Client: What is the starting design, and how does it sit? My target is a DUF2007 domain-containing protein from an unclassified Thermotoga, possibly just one domain of it.

Target: MGWKVLIETDKVKAAFIESMLRNEGIPFVEKSTNMTPVIFGSGGSVKILVPEDKLEEAKKILEEGIKDD

Starting antibody Fv: VH: QVQLQQPGAELVKPGASVKLSCKASGYTLTNYVFNWVKQRPGQGLEWIGNVLPLFSYTNYNEKFKNKATLTVDTSSSTAYMQLSSLTSDDSAFYYCVRTNKSGNYYWGQGTLVTVSA VL: EIVMTQAAPSVPVTPGESVSISCRSSKSLQKFSPVQRLNWFLQRPGQSPQLLIYRVSNRASGVPDRFSGSGSETAFTLRTSRVEAEDVGVYYCMQTYGLQHTFGSGTKLELK

This is the structural model for those sequences.
Amino acid sequence: MGWKVLIETDKVKAAFIESMLRNEGIPFVEKSTNMTPVIFGSGGSVKILVPEDKLEEAKKILEEGIKDD
Amino acid sequence: QVQLQQPGAELVKPGASVKLSCKASGYTLTNYVFNWVKQRPGQGLEWIGNVLPLFSYTNYNEKFKNKATLTVDTSSSTAYMQLSSLTSDDSAFYYCVRTNKSGNYYWGQGTLVTVSA
Amino acid sequence: EIVMTQAAPSVPVTPGESVSISCRSSKSLQKFSPVQRLNWFLQRPGQSPQLLIYRVSNRASGVPDRFSGSGSETAFTLRTSRVEAEDVGVYYCMQTYGLQHTFGSGTKLELK
Repeated sequence: MGWKVLIETDKVKAAFIESMLRNEGIPFVEKSTNMTPVIFGSGGSVKILVPEDKLEEAKKILEEGIKDD
Repeated sequence: QVQLQQPGAELVKPGASVKLSCKASGYTLTNYVFNWVKQRPGQGLEWIGNVLPLFSYTNYNEKFKNKATLTVDTSSSTAYMQLSSLTSDDSAFYYCVRTNKSGNYYWGQGTLVTVSA
Repeated sequence: EIVMTQAAPSVPVTPGESVSISCRSSKSLQKFSPVQRLNWFLQRPGQSPQLLIYRVSNRASGVPDRFSGSGSETAFTLRTSRVEAEDVGVYYCMQTYGLQHTFGSGTKLELK
């Protein structure tokens, strides 16, 4: 069972996404990209990977994770 | 109050493109999912796609993948849908629809696009 | 793609009558959790659609309690008791189980 890239984003958004995945019990791995932090401001970009068999569920969590205001 | 403002109508020529707007008021655009829905007069509803501004992420109905392009301008709180290579089949009402985690749906009033030579 | 089928294109009713509208999905809407993402909308003549029921059985804010929803997996029902004139319009089910959302074909509720 392989790992698939869910999304590539900045570190602030990645932390938010990882919190949602953690709350739903979905395993993930964060990998840095080889881009300098200066280009992306405070943190550069990272990839979030999830197990292949969890990819659809993880994508749905992104769709449904928007706040109720 | 949550309001989604869409222009009432657009008249366009075949082969052209049109960019439909959906201006949100009363909330921050990045906190919501925005959907677009097509309805030909007297016909049913078709989901075109959505955009998740917080994540810079879009999903498209495969049928519309080469017809529609969804974007967001967060500084003006406006969602956009561009329709390209217009034909008479594209004549329809186009609704923007805001949704959130609780499943609440707020519909704009729709824009009637008429494709006429 | 998940196809949503509403077998009855229209249902004639008399005010005060109870009515049920059916919706079937081509795939089970229950895969990752017990939550089933099946919604119902009403489009009254000349108006935008409005949400009636979300996640099978939850009434949206402001929706009268004569509306209820039920069902599971592939078979879902919207029920309204004591139909009123304001209930006339087209009812659509919609699945948001996957990333590809689909509407049913619609069922028109008409007064006899």

Consultant: Numbering runs sequentially along each chain. Every structure and effect on binding here is a computational judgment from a modelled interface, not a measurement.

The antibody grips the target's last helix and tail. In CDR-H2, heavy L54 and F55 cover a hydrophobic patch formed by target F16, I17, M20, L62 and I66. CDR-H3 follows the tail, hydrogen bonding to target I66 and D68. Heavy N50 and light H101 hydrogen bond to target E63, light R37 makes a salt bridge with target E64, and the CDR-L3 backbone holds target K60.

Client: What happens with heavy L52S, light L99Q and light H101G together?

Consultant: Predicted affinity is essentially unchanged, so the starting design remains the parent, the best so far. Heavy S52 only grazes target L62, where leucine rested against L62 and E63. Light Q99 gives up close packing with target K59 and K60, and light G101 cannot bond to E63. Heavy N31 gains a backbone hydrogen bond to target I66, which may compensate.

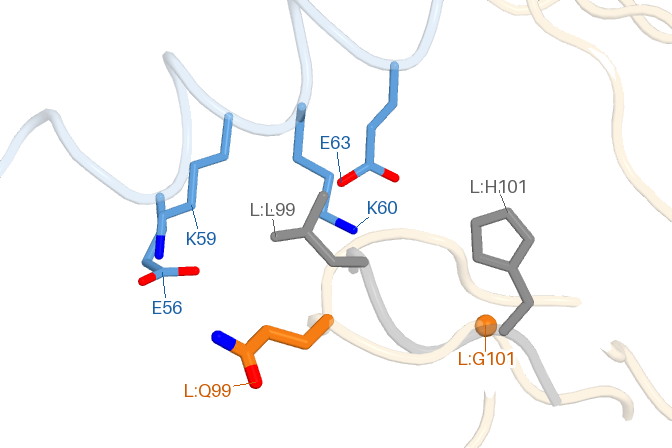
Light L99Q and H101G beside target E56, K59, K60 and E63, with old side chains gray, new ones orange and target residues blue. Dashes in these pictures mark polar contacts in a single prediction; the text goes by what most predictions agree on, which may be fewer bonds.

Client: And heavy L52V with light F32Y?

Consultant: This pair comes out ahead in the prediction and becomes the parent. The shorter heavy V52 keeps target E63 but releases L62, which heavy Y57 now reaches. Light Y32, in CDR-L1, lies against target E57 as phenylalanine did. Its hydroxyl may suit that acidic surface, though neither mutation can be credited alone.

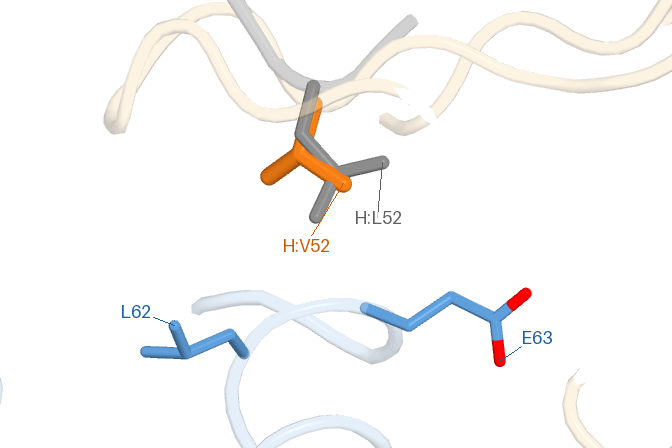
Heavy L52V with target L62 and E63.

Client: What about heavy Y32W, F55E and K101N?

Consultant: The calculation strongly disfavors them, and they are dropped. No reliable bound arrangement emerges, so the new contacts are unknown. In the parent, heavy Y32 is free of the target, F55 covers target I17, M20 and L62, and K101 lies along target G65 and I66. Putting a charge on the hydrophobic patch is a plausible cause, but the mutations are not separated.

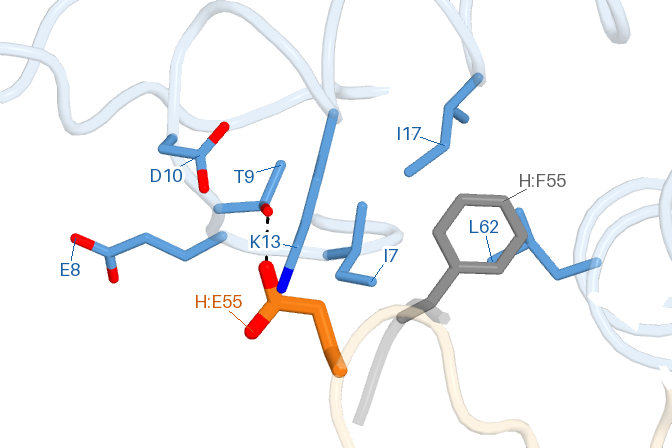
Heavy F55E with nearby target residues, including I7, K13, I17 and L62.

Client: How does heavy L29F, in CDR-H1, fare?

Consultant: Predicted affinity increases, and it is carried forward. Neither side chain makes lasting contact with the target. Elsewhere, light L99 gains target E56 while light G98 loses its bond to target K60. The larger ring might settle the loop from within, but the contacts do not explain the gain.

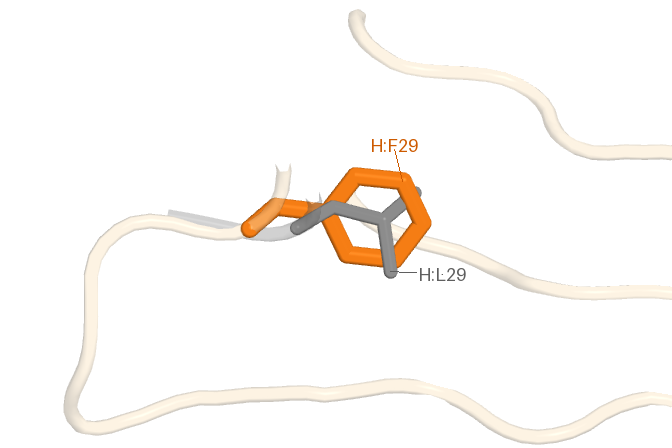
Heavy L29F, with no target residue near enough to show.

Client: Does light H101Y change anything?

Consultant: It gives a poorer predicted binder, so histidine stays. Tyrosine preserves the hydrogen bond to target E63 and adds packing there, while heavy N59 also bonds to E63 and light G98 regains target K60. The extra bulk may be awkward, but that is a guess: more contacts need not mean a better design.

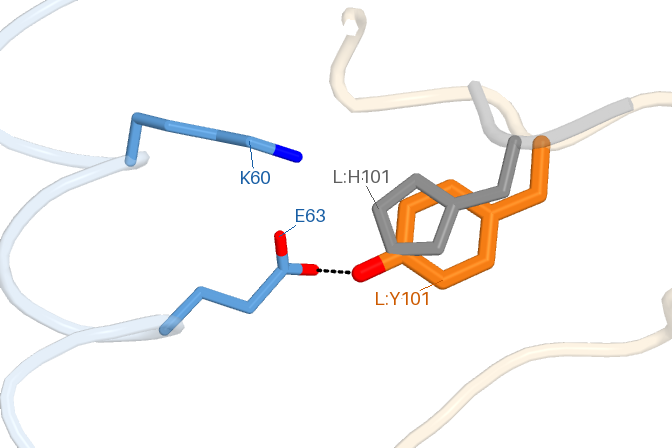
Light H101Y with target K60 and E63.

Client: Suppose the step combines heavy V33L, heavy F55N and light Y32W?

Consultant: That falls far behind in the prediction and is discarded. Heavy L33 moves from target E64 to E63 and I66, and light W32 presses more closely on target E56. Heavy N55 touches target I17 and L62, bonding to the latter's backbone, but abandons F16 and M20. A small polar group probably covers that patch poorly. Heavy K101 also loses its backbone bond to target E64.

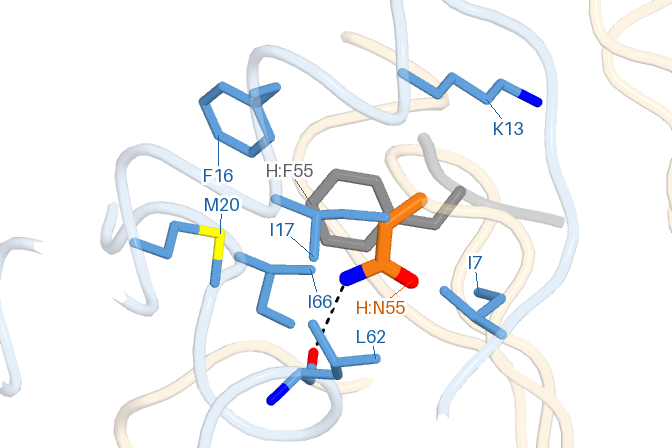
Heavy F55N with surrounding target residues, including F16, I17, M20 and L62.

Client: And heavy N31T with heavy F55M?

Consultant: They are expected to reduce affinity, so the parent stands. Heavy T31 loses asparagine's faint contact with target I66 and K67, and heavy K101 again loses its backbone bond to E64. Methionine still reaches target F16, I17 and M20, which may explain the milder setback than with polar replacements. A flat, rigid ring may fit better, although N31T could be responsible.

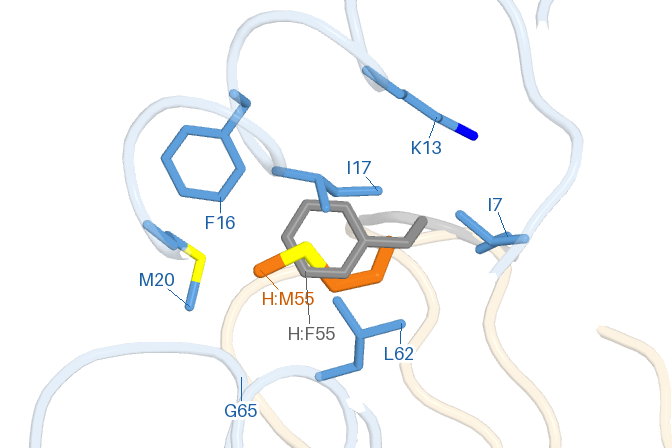
Heavy F55M with surrounding target residues, including F16, I17 and M20.

Client: What does light S33N do?

Consultant: The calculation shows no real preference, and serine is retained. Neither of these small polar residues engages the target from CDR-L1. Heavy K101 picks up contact with target I66, without evident benefit.

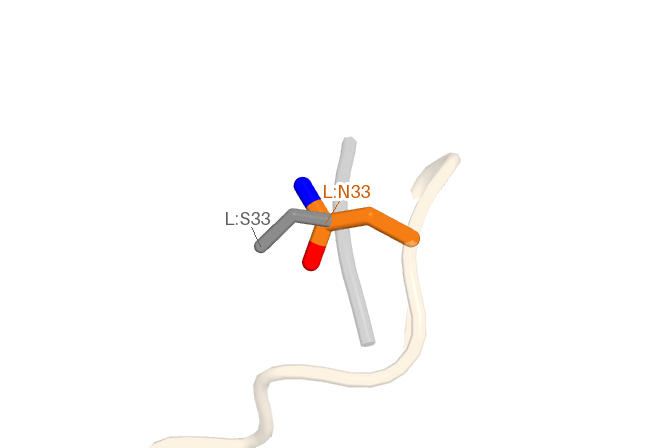
Light S33N, with no target residue within drawing range.

Client: How about heavy L54M?

Consultant: Predicted affinity holds about level, leaving the parent in place. Leucine rests against target I66, whereas methionine only brushes I66 and K13. Heavy F55 gains contact with I66, perhaps making up the difference.

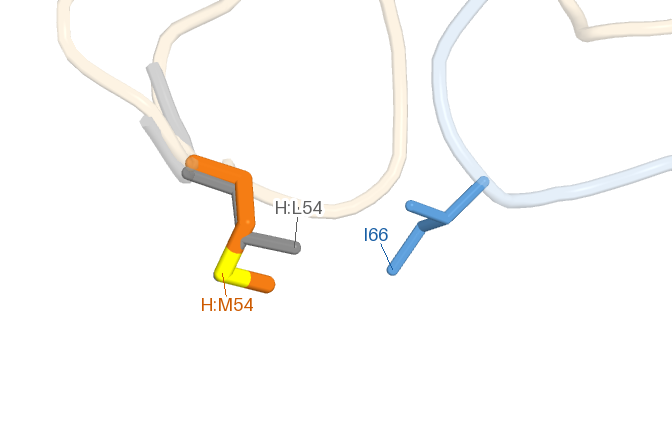
Heavy L54M beside target I66.

Client: What comes of heavy Y32N, Y57L and T99S?

Consultant: Together they make a better predicted binder, the new parent. Heavy N32 surrenders tyrosine's packing with target K67 and D69 and its bond to D69. Heavy L57 keeps the hydrophobic target residues I7 and L62 but leaves E63, while heavy position 99 remains off the target.

New hydrogen bonds join heavy N31 to the backbone of target I66, heavy N100 to D68, and heavy K101 to the backbone of I61. Smaller side chains may let the tail settle against the loops, though the credit belongs to the set.

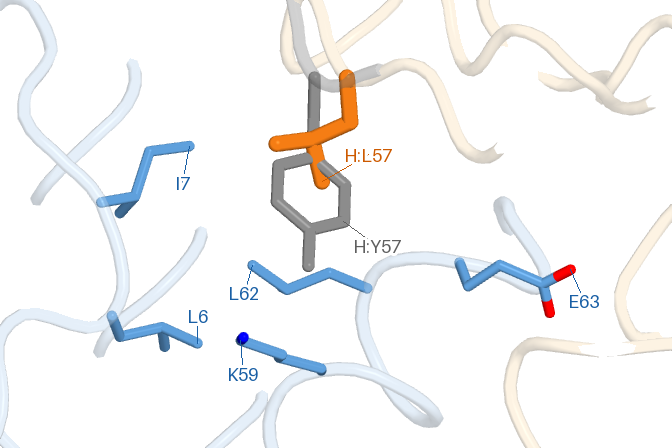
Heavy Y57L with target L6, I7, K59, L62 and E63.

Client: And light T96D, in CDR-L3?

Consultant: Predicted affinity decreases sharply, so it is not kept. The backbone bond to target K60 survives, but heavy N31 and K101 lose bonds to target I66 and I61, and heavy V33 leaves E64. Aspartate might seem a good partner for lysine, yet no salt bridge appears. Its charge may instead unsettle the fit against this largely acidic helix.

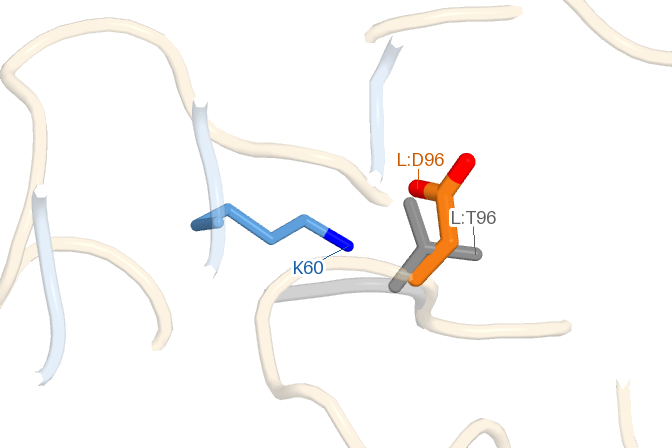
Light T96D beside target K60.

Client: What about heavy N50E, K101R and N104S?

Consultant: The calculation disfavors this step, and the parent is unchanged. Heavy E50 replaces a hydrogen bond to target E63 with a likely repulsion between like charges. Heavy S104 loses the bond to target D68. Heavy R101 keeps the backbone bonds to target E64 and I66, loses the one to I61, and adds salt bridges with E24 and E64. Any benefit from arginine seems outweighed.

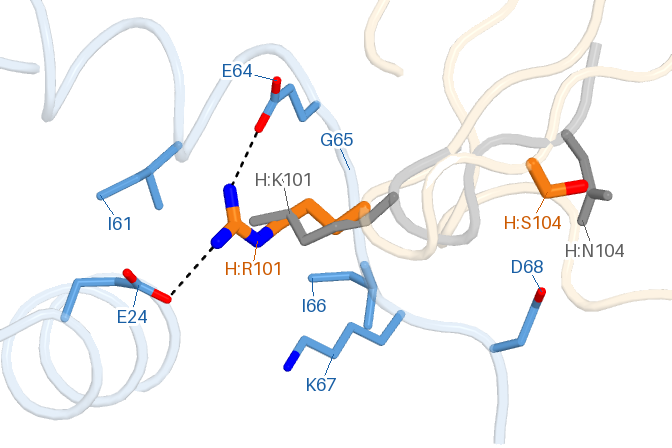
Heavy K101R and N104S with target residues including E24, I61, E64, I66 and D68.

Client: How do heavy N104L and light T96D behave together?

Consultant: They yield a much poorer predicted binder and are set aside. The binding pose shifts. Leucine cannot make heavy N104's hydrogen bond to target D68. Light D96 still holds target K60 through its backbone, but heavy N31 and V33 again lose I66 and E64. Since T96D causes a large drop alone, leucine's own cost is unclear.

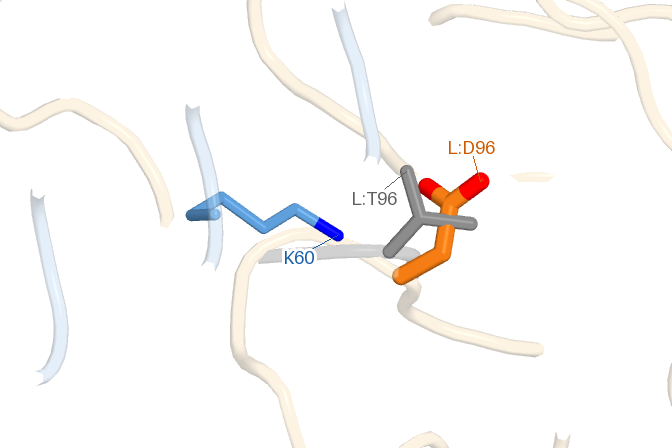
Light T96D, in this combination, beside target K60.

Client: And heavy F34I, heavy L54I and light Y97T?

Consultant: They come out about even in the prediction and are not adopted. Heavy position 34 stays off the target, and light position 97 only skims target K60 either way. Heavy I54 keeps the backbone bond to target K13 while trading F16 for I66, suggesting tolerance for similar hydrophobic residues. CDR-H3 gains a bond to target G65 but loses bonds to E64 and D68.

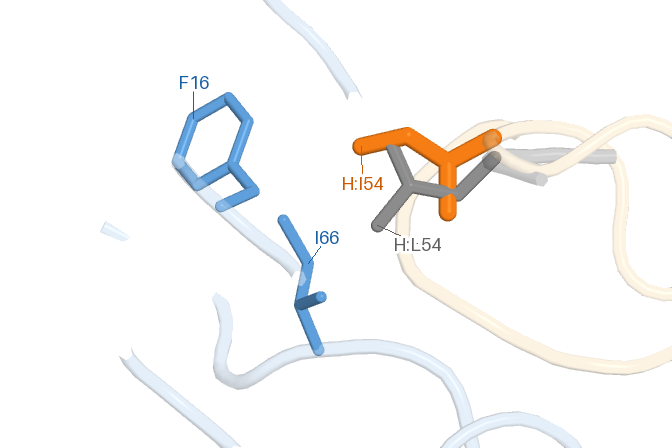
Heavy L54I with target F16 and I66.

Client: What follows from heavy R98L with heavy S102P?

Consultant: They are expected to reduce affinity greatly, and neither is kept. Heavy L98 loses arginine's slight contact with target D68. Heavy P102 loses serine's packing and hydrogen bond to that residue's backbone. Proline cannot donate a hydrogen bond and may distort CDR-H3. Heavy N31 also releases target I66, and a new salt bridge from light R55 to target E64 apparently cannot compensate.

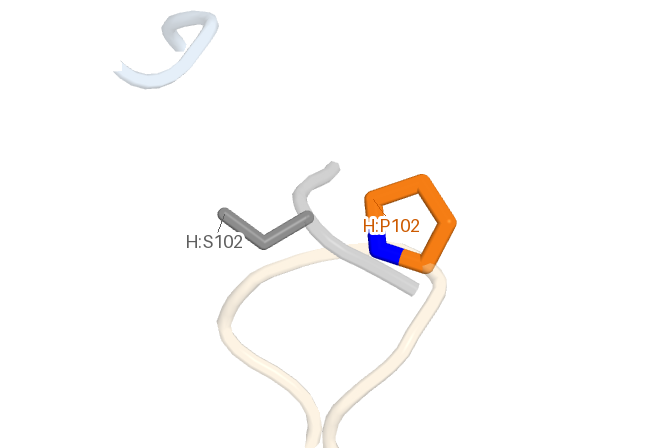
Heavy S102P, with the old binder overlaid on the new pose and no target residue close enough to show.

Client: Which design is best overall?

Consultant: The one carrying heavy L29F, Y32N, L52V, Y57L and T99S with light F32Y. It is a far better predicted binder than the start, though confidence in its modelled interface is moderate.

Final design: VH: QVQLQQPGAELVKPGASVKLSCKASGYTFTNNVFNWVKQRPGQGLEWIGNVVPLFSLTNYNEKFKNKATLTVDTSSSTAYMQLSSLTSDDSAFYYCVRSNKSGNYYWGQGTLVTVSA VL: EIVMTQAAPSVPVTPGESVSISCRSSKSLQKYSPVQRLNWFLQRPGQSPQLLIYRVSNRASGVPDRFSGSGSETAFTLRTSRVEAEDVGVYYCMQTYGLQHTFGSGTKLELK

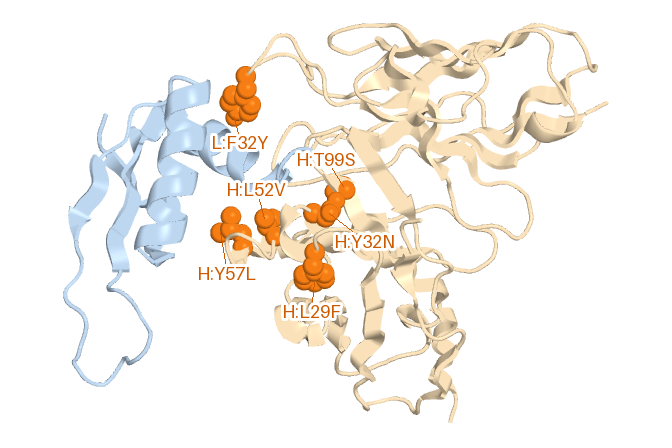
The whole final complex, with the target pale blue, the binder pale orange and side chains that differ from the start as orange spheres.

Client: So what does this target want from a binder?

Consultant: The predictions favor hydrophobic cover from CDR-H2: phenylalanine at heavy 55 over target F16, I17, M20 and L62, flanked by aliphatic residues at heavy 54 and 57, with a compact valine at heavy 52.

Along the helix and tail, they favor polar partners. Heavy N31 and K101 hold the target's backbone around I66, while heavy N100, S102 and N104 bond to D68. Heavy N50 and light H101 meet target E63, light R37 pairs with E64, light Y32 bonds to E56, and the CDR-L3 backbone holds K60.

The clearest things to avoid, each tested alone, are aspartate at light 96 and tyrosine at light 101. Combined mutations also argue, less directly, against polar residues at heavy 55, an acid at heavy 50, and stripping the CDR-H3 hydrogen bond donors that face target D68.